The starting design was a 70-residue minibinder set against a mostly helical surface of an HPt domain-containing protein from Aliivibrio.

Target sequence: MINISILEEMFDGDKDILRQLFELYLEEHSTLSDTINEQYKNNKLPELFRTFHTLYGALSNLCEEDILPLIKAIEANAKNHETPPQHSIDSVIAELAKIKQQMTDYLND

Starting binder: LSPANQRAVRKLHRGYFRVREYIGEDVPQEFLDRFLQRLIEQEPGLADYVREVGAEEYALYKERVRRAAQ

In silico complex, binder last:
Amino acid sequence: MINISILEEMFDGDKDILRQLFELYLEEHSTLSDTINEQYKNNKLPELFRTFHTLYGALSNLCEEDILPLIKAIEANAKNHETPPQHSIDSVIAELAKIKQQMTDYLND
Amino acid sequence: LSPANQRAVRKLHRGYFRVREYIGEDVPQEFLDRFLQRLIEQEPGLADYVREVGAEEYALYKERVRRAAQ
Repeated sequence: MINISILEEMFDGDKDILRQLFELYLEEHSTLSDTINEQYKNNKLPELFRTFHTLYGALSNLCEEDILPLIKAIEANAKNHETPPQHSIDSVIAELAKIKQQMTDYLND
Repeated sequence: LSPANQRAVRKLHRGYFRVREYIGEDVPQEFLDRFLQRLIEQEPGLADYVREVGAEEYALYKERVRRAAQ
């Protein structure tokens, strides 16, 4: 999950900046789970690497605290032409749904 | 240049480098850069300001990290 309290502190409590950061993330990642599932199912490891590399960069900027190590591990698997474990992919997709809900709740507040 | 956009540019760079210090790791800058590019698209004159503020905030960040390592 992202740490919204810390993230707000880093941006001087500017809620409008946080709303814009979340809007950018959601715009770029609206179909992320479908993209990951398609790339994984079809063993598209170069694409999976780039998807996870971009995801790591976005979530680290947003003070994500729980799955960044797992994302990095999947990125490394794909870079080394190794298929990541299914349970790792499932865990990331589940957490992405929680993160999306955090952002959606913040934007609706 | 719009004062609101100038404040946003500075807050975005400061926030990014504060997050980088908080995590204690090299944090990829591409997400920040995409946000800054959107501001430049709204006000093209910001491009030089974005570059100048980025260099300034990076230098301040590097000095803070250097001092913390002493």

Binder helix 1 lay along target M10, with salt bridges to target D12 and D14. The following loop crossed target Y56, G57, S60 and N61. Helix 2 covered a hydrophobic patch around target L21 and L24 and paired two arginines with target E27 and E28. All structures and binding effects here were computed, not measured. Below, target residues are labelled as such, and all others are the binder's.

Candidate 1 carried V19L and F31L. V19 had touched target M10, N61 and C63, while F31 sat among target L21, L24, Y25, A58, N61 and L62. The pair was predicted to be neutral, so the start remained the running best. L19 kept the same partners, and L31 lost target A58 but made a backbone hydrogen bond to target N61. New contacts from E30 may have offset losses at Y16, I23 and E25.

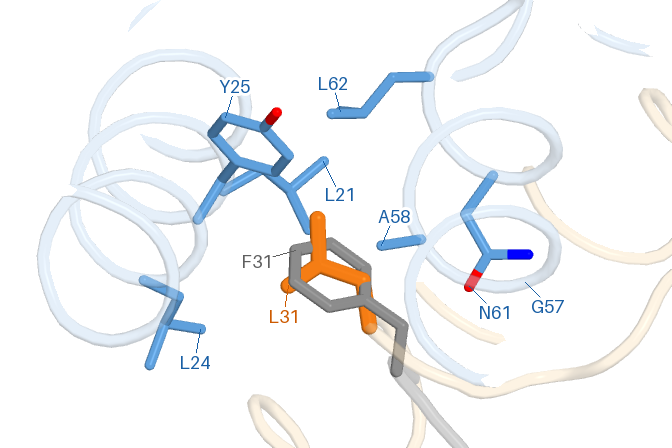
F31L near target L21, Y25 and N61, with the old side chain gray, the new one orange and target residues blue. Only one of the repeated predictions is pictured each time, with dashes for its possible hydrogen bonds; some don't hold up in repeat predictions, and the text doesn't count them.

Candidate 2 combined Y22E and F35E, replacing rings that had rested on target I6 and on target Q20, L21 and L24, respectively. The predicted effect was strongly negative. No reliable pose emerged. Placing charges against hydrophobic parts of an already acidic target was a plausible cause.

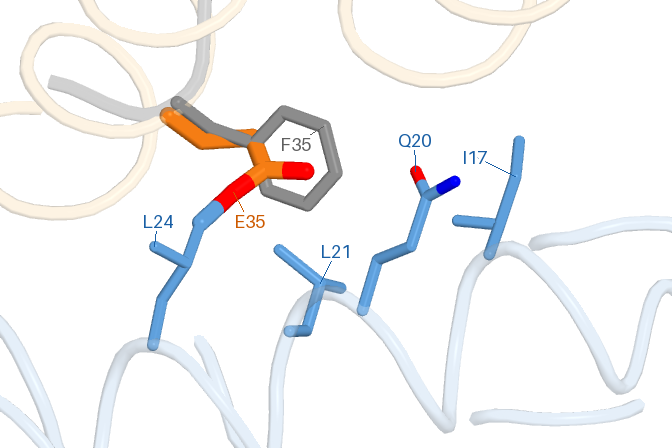
F35E beside target I17, Q20, L21 and L24.

In candidate 3, Y22L and I23V shortened the side chains touching target I6 and S60. The calculation strongly disfavored it. L22 had no stable partner, V23 only grazed target Y56, and neighboring contacts shifted. The smaller residues may have seated the end of helix 1 less well.

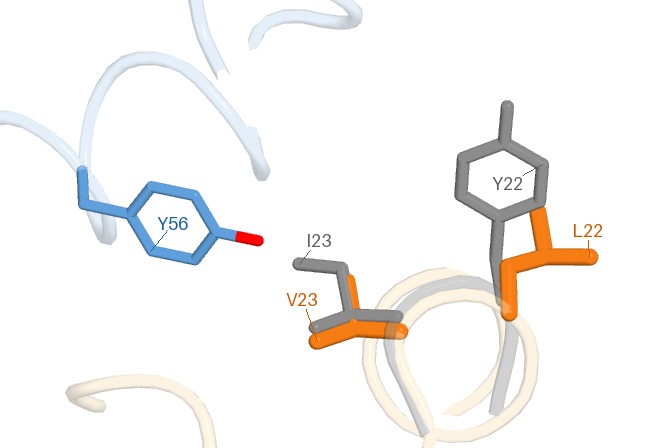
Y22L and I23V near target Y56, with the old binder overlaid on the new pose.

Candidate 4 introduced L12I and R18L. L12 had brushed target F11, I17 and L21. R18 had lain against target M10, hydrogen-bonded to its backbone and formed a salt bridge with target D12. These mutations were expected to hurt badly. The binder could not be placed with confidence, perhaps because leucine can make neither of arginine's polar interactions.

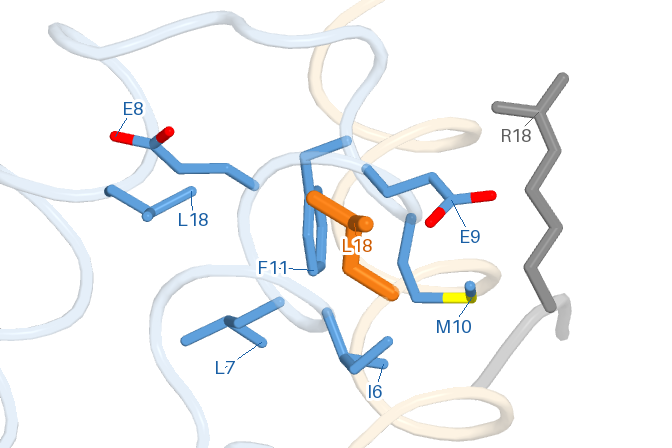
R18L overlaid on the earlier pose, near target E9, M10 and F11.

Y22E and E25A made up candidate 5, altering the contact with target I6 and a hydrogen bond to target Y56. It was far inferior by the score. Neither new residue held a contact, and K11 switched its salt bridge from target D14 to target D12, suggesting that helix 1 had shifted.

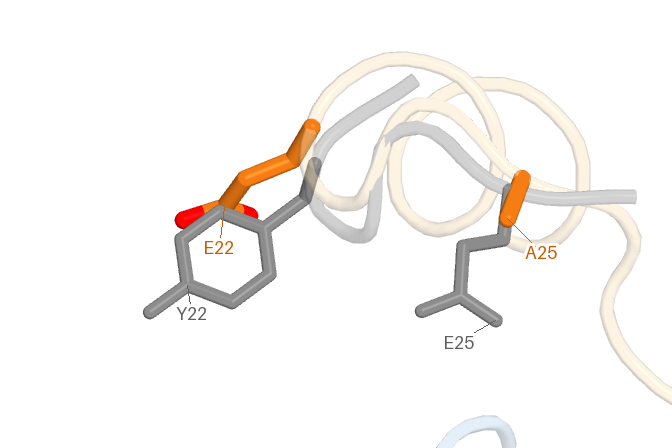
Y22E and E25A, with the old binder overlaid on the new pose.

Candidate 6 paired G15Q, at a glycine just reaching target M10 and F11, with F35G, at the ring over target Q20, L21 and L24. It was predicted to be highly deleterious and yielded no dependable pose. Glutamine may have crowded a close approach, while the new glycine may have loosened helix 2.

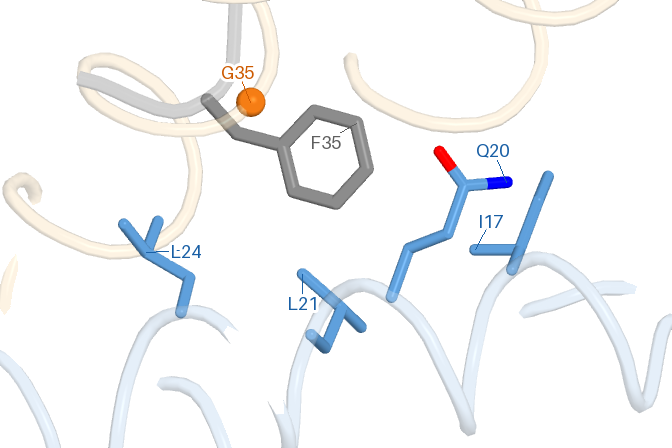
F35G overlaid on the earlier pose, near target Q20, L21 and L24.

Candidate 7 carried V27S, at a loop contact with target S60, and F31W, in the hydrophobic patch. The predicted effect was negative. S27 hydrogen-bonded to target N61, but W31 retained only target L21, Y25 and L62. The larger ring probably fitted less well, though the loop mutation could also have contributed.

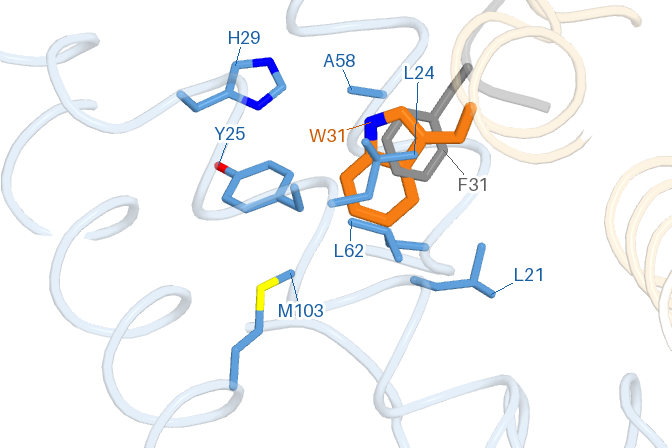
F31W among target L21, L24, Y25, A58 and L62.

In candidate 8 the mutations were K11H and V27Q. K11 had bridged to target D14 and touched target I17, and V27 had met target S60. The calculation heavily disfavored the pair. H11 exchanged the salt bridge for a hydrogen bond, Q27 still reached target S60, and P28 lost target G57. These modest changes did not readily explain so large a drop.

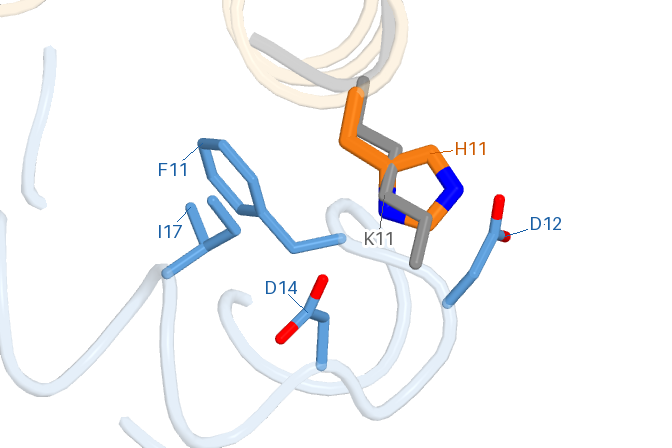
K11H near target F11, D12, D14 and I17.

Candidate 9 brought R18V and Y22M to the residues holding target M10, D12 and I6. By the score it was much inferior. No trustworthy pose was found, which was consistent with valine lacking arginine's reach and charge, although the tyrosine was lost too.

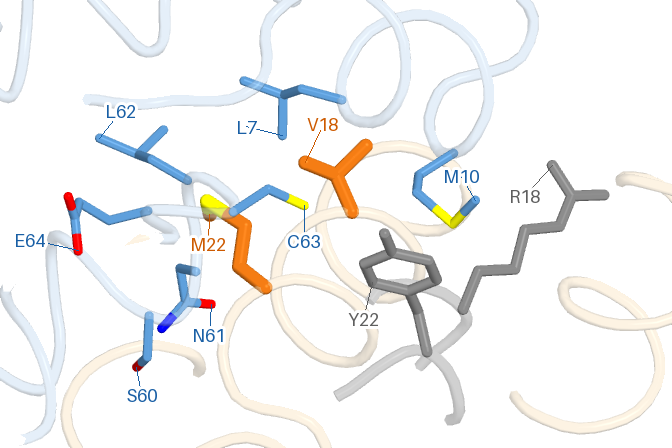
R18V and Y22M overlaid on the earlier pose, near target M10, N61 and C63.

Candidate 10 combined F35A and E41A. F35 had covered target Q20, L21 and L24, whereas E41 had no lasting contact. The pair was predicted to be beneficial and became the running best. A35 only skimmed target L21 and L24, but L12 now settled onto target I17 and L21. A small, helix-favoring alanine may have allowed closer seating, though neither mutation was tested alone.

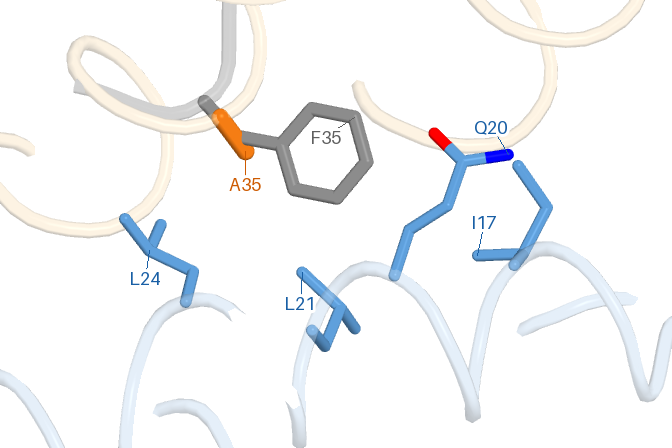
F35A beside target I17, Q20, L21 and L24.

On that background, candidate 11 added D26E and A41V, both at positions without a steady target partner. The predicted effect was large and negative. Neither new residue gained one, while L12 lost target I17 and V19 lost target N61. The cause was probably indirect, such as an altered loop shape or valine's poor helix propensity.

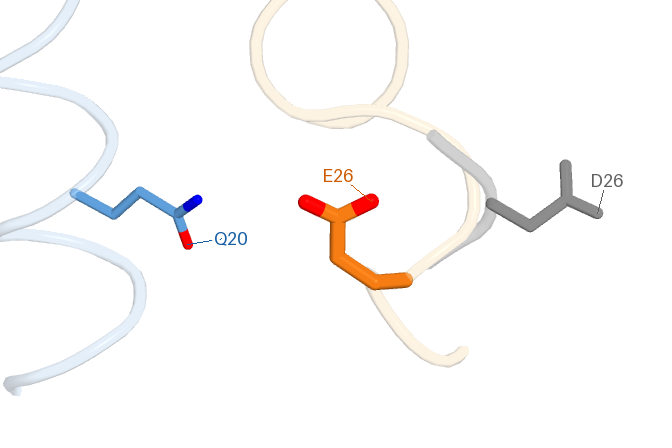
D26E near target Q20, with the old binder overlaid on the new pose.

Candidate 12 carried R18L and V19I. R18 had held target M10 and D12, and V19 had touched target M10, N61 and C63. The mutations were expected to hurt considerably. L18 now met target F11 and I17, and I19 met target L21 and L24. Entirely different partners suggested that helix 1 had moved, possibly for want of its polar anchor.

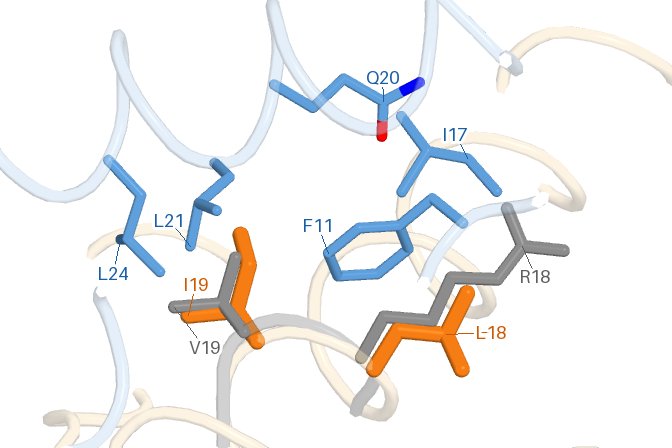
R18L and V19I near target F11, I17, L21 and L24, with the old binder overlaid on the new pose.

L12A and R18V formed candidate 13, changing the leucine on target I17 and L21 and the arginine on target M10 and D12. It was strongly disfavored by the calculation, and its placement was uncertain. Helix 1 had likely given up both hydrophobic and polar support.

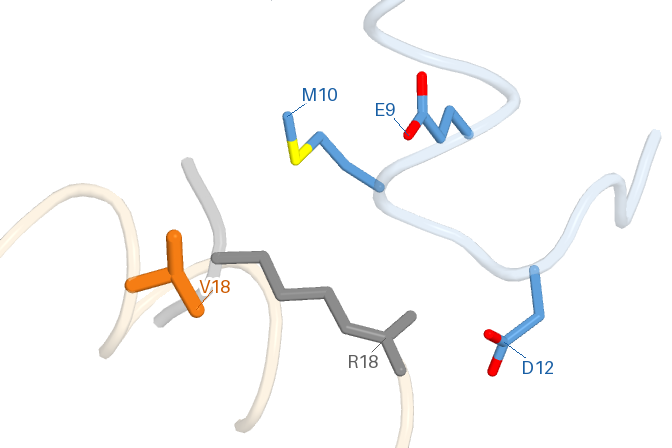
R18V overlaid on the earlier pose, near target E9, M10 and D12.

Candidate 14 introduced K11G and L32I. K11 had contacted target D14 and I17, while L32 had no consistent partner. The predicted effect was positive, and both mutations joined F35A and E41A in the running best. G11 lost the salt bridge and merely brushed target F11 and I17. I32 picked up target N61 as F31 released it, so improved packing there was one possible explanation.

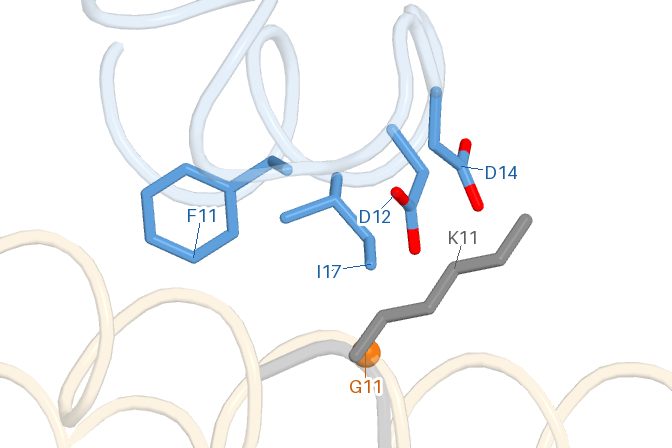
K11G near target F11, D12, D14 and I17.

Candidate 15 paired F31L, in the hydrophobic patch, with R34Y, at the salt bridge to target E28. It was predicted to be severely deleterious. L31 made the same contacts as in candidate 1, and Y34 touched target E28 without pairing charges, while Y16 and V27 lost target N61. Since F31L had been tolerated earlier, the missing salt bridge was the likelier cause, although the backgrounds differed.

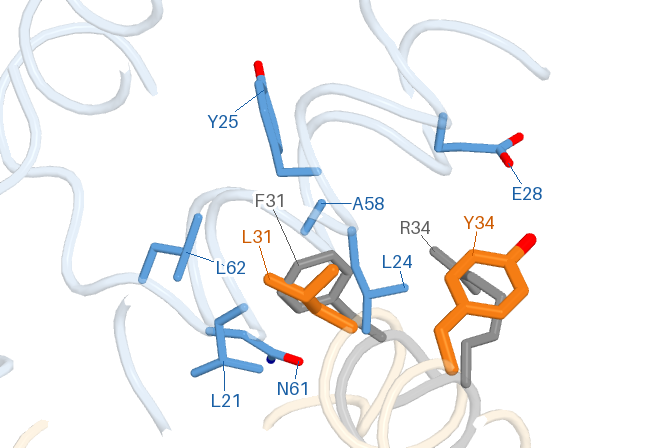
F31L and R34Y near target L21, L24, Y25, E28 and N61.

In candidate 16, F31E replaced the ring among target L21, L24, Y25, A58 and L62, and R38E replaced an arginine that lay on target L24 and bridged to target E27. The result was far inferior by the score, with no credible pose. Burying a carboxylate and facing one acid with another were both likely to be costly.

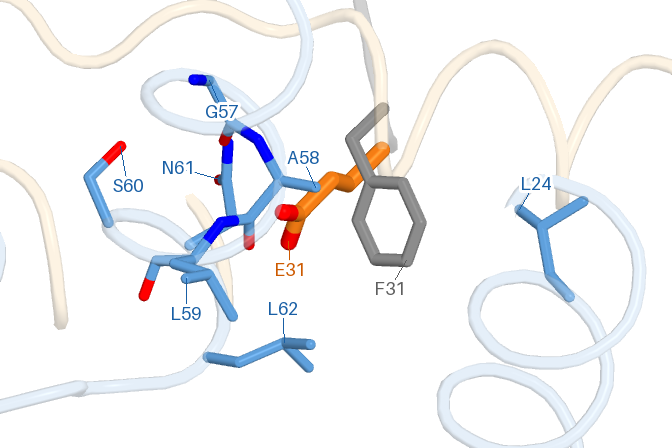
F31E overlaid on the earlier pose, near target L24, A58 and L62.

Candidate 17 carried G11K and Q42R. G11 had lightly touched target F11 and I17, and Q42 had no stable contact. The calculation showed no clear preference, and the running best stood. K11 regained target I17 and the salt bridge to target D14, while R42 remained unengaged. That bridge therefore seemed to add little, pointing tentatively to L32I for the gain in candidate 14.

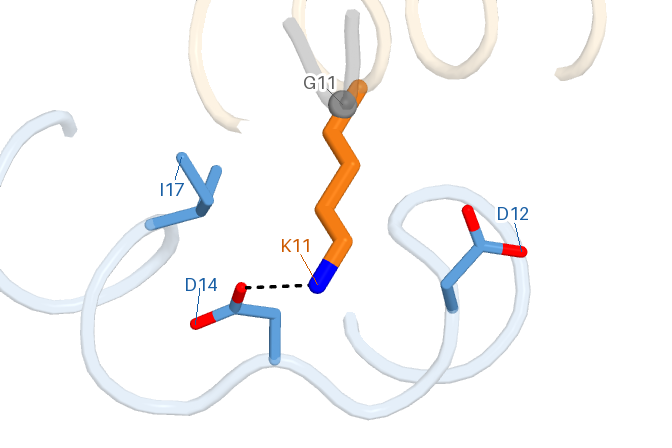
G11K near target D12, D14 and I17.

Candidate 18 combined P28L and R38L. P28 had rested on target G57 with a backbone hydrogen bond to target N61, and R38 had engaged target L24 and E27. The predicted effect was sharply negative. The complex could not be modelled reliably. Loss of proline's rigidity, of the salt bridge, or of both may have been responsible.

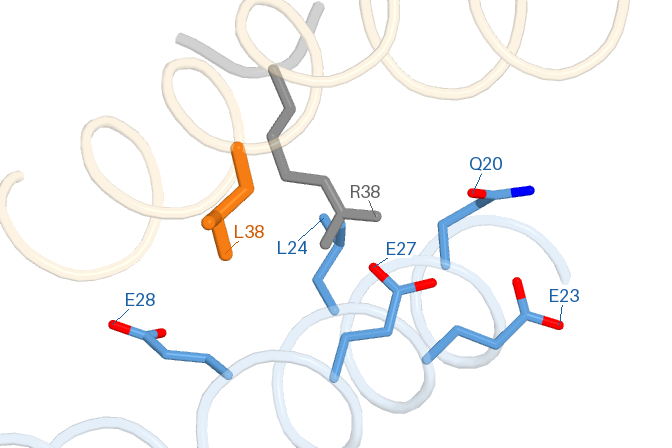
R38L near target E23, L24, E27 and E28.

Candidate 19 placed G15K at the glycine close to target M10 and F11, and F31I at the ring in the hydrophobic patch. The pair was expected to hurt greatly, and no convincing pose resulted. Lysine may have lacked room, and beta-branched isoleucine may have fitted worse than phenylalanine or leucine.

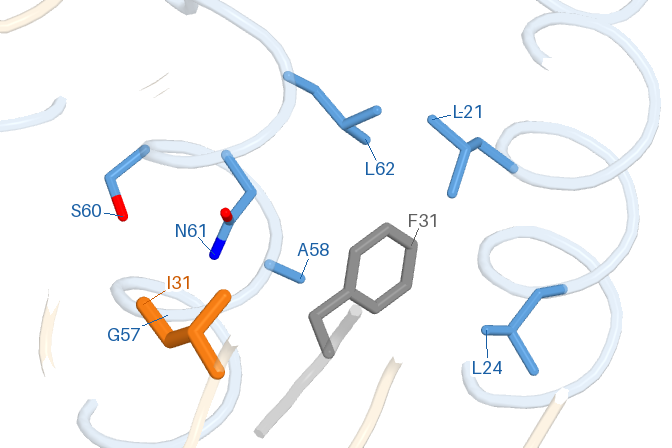
F31I overlaid on the earlier pose, near target L21, L24, A58 and L62.

The best design overall was candidate 14, carrying K11G, L32I, F35A and E41A. It was far superior to the start by the score, and its interface was predicted with confidence.

Final binder: LSPANQRAVRGLHRGYFRVREYIGEDVPQEFIDRALQRLIAQEPGLADYVREVGAEEYALYKERVRRAAQ

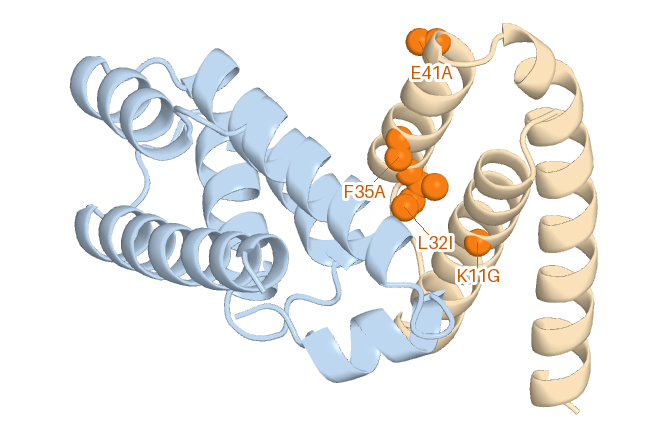
The final complex, with the target pale blue, the binder pale orange and side chains that differ from the start as orange spheres.

The predictions favored a hydrophobic center flanked by arginines that meet the target's acids. At the center, position 31 suited phenylalanine against target L21, L24, Y25, A58 and L62, with leucine tolerated in one pairing. L12 on target I17 and L21, V19 on target M10 and Y22 on target I6 extended that surface, while V27, P28 and I32 gathered around target N61. At the edges, the calculation preferred R18 on target M10 and D12, R34 on target E28 and R38 on target E27. The salt bridge from position 11 appeared dispensable, and small residues were favored at two sites, glycine at 15 and alanine at 35.

The predictions argued against replacing those arginines, Y22 or P28, enlarging position 15, putting tryptophan or isoleucine at 31, or pointing acids into the hydrophobic patch. Because every candidate carried two mutations, these preferences for single positions remained inferences.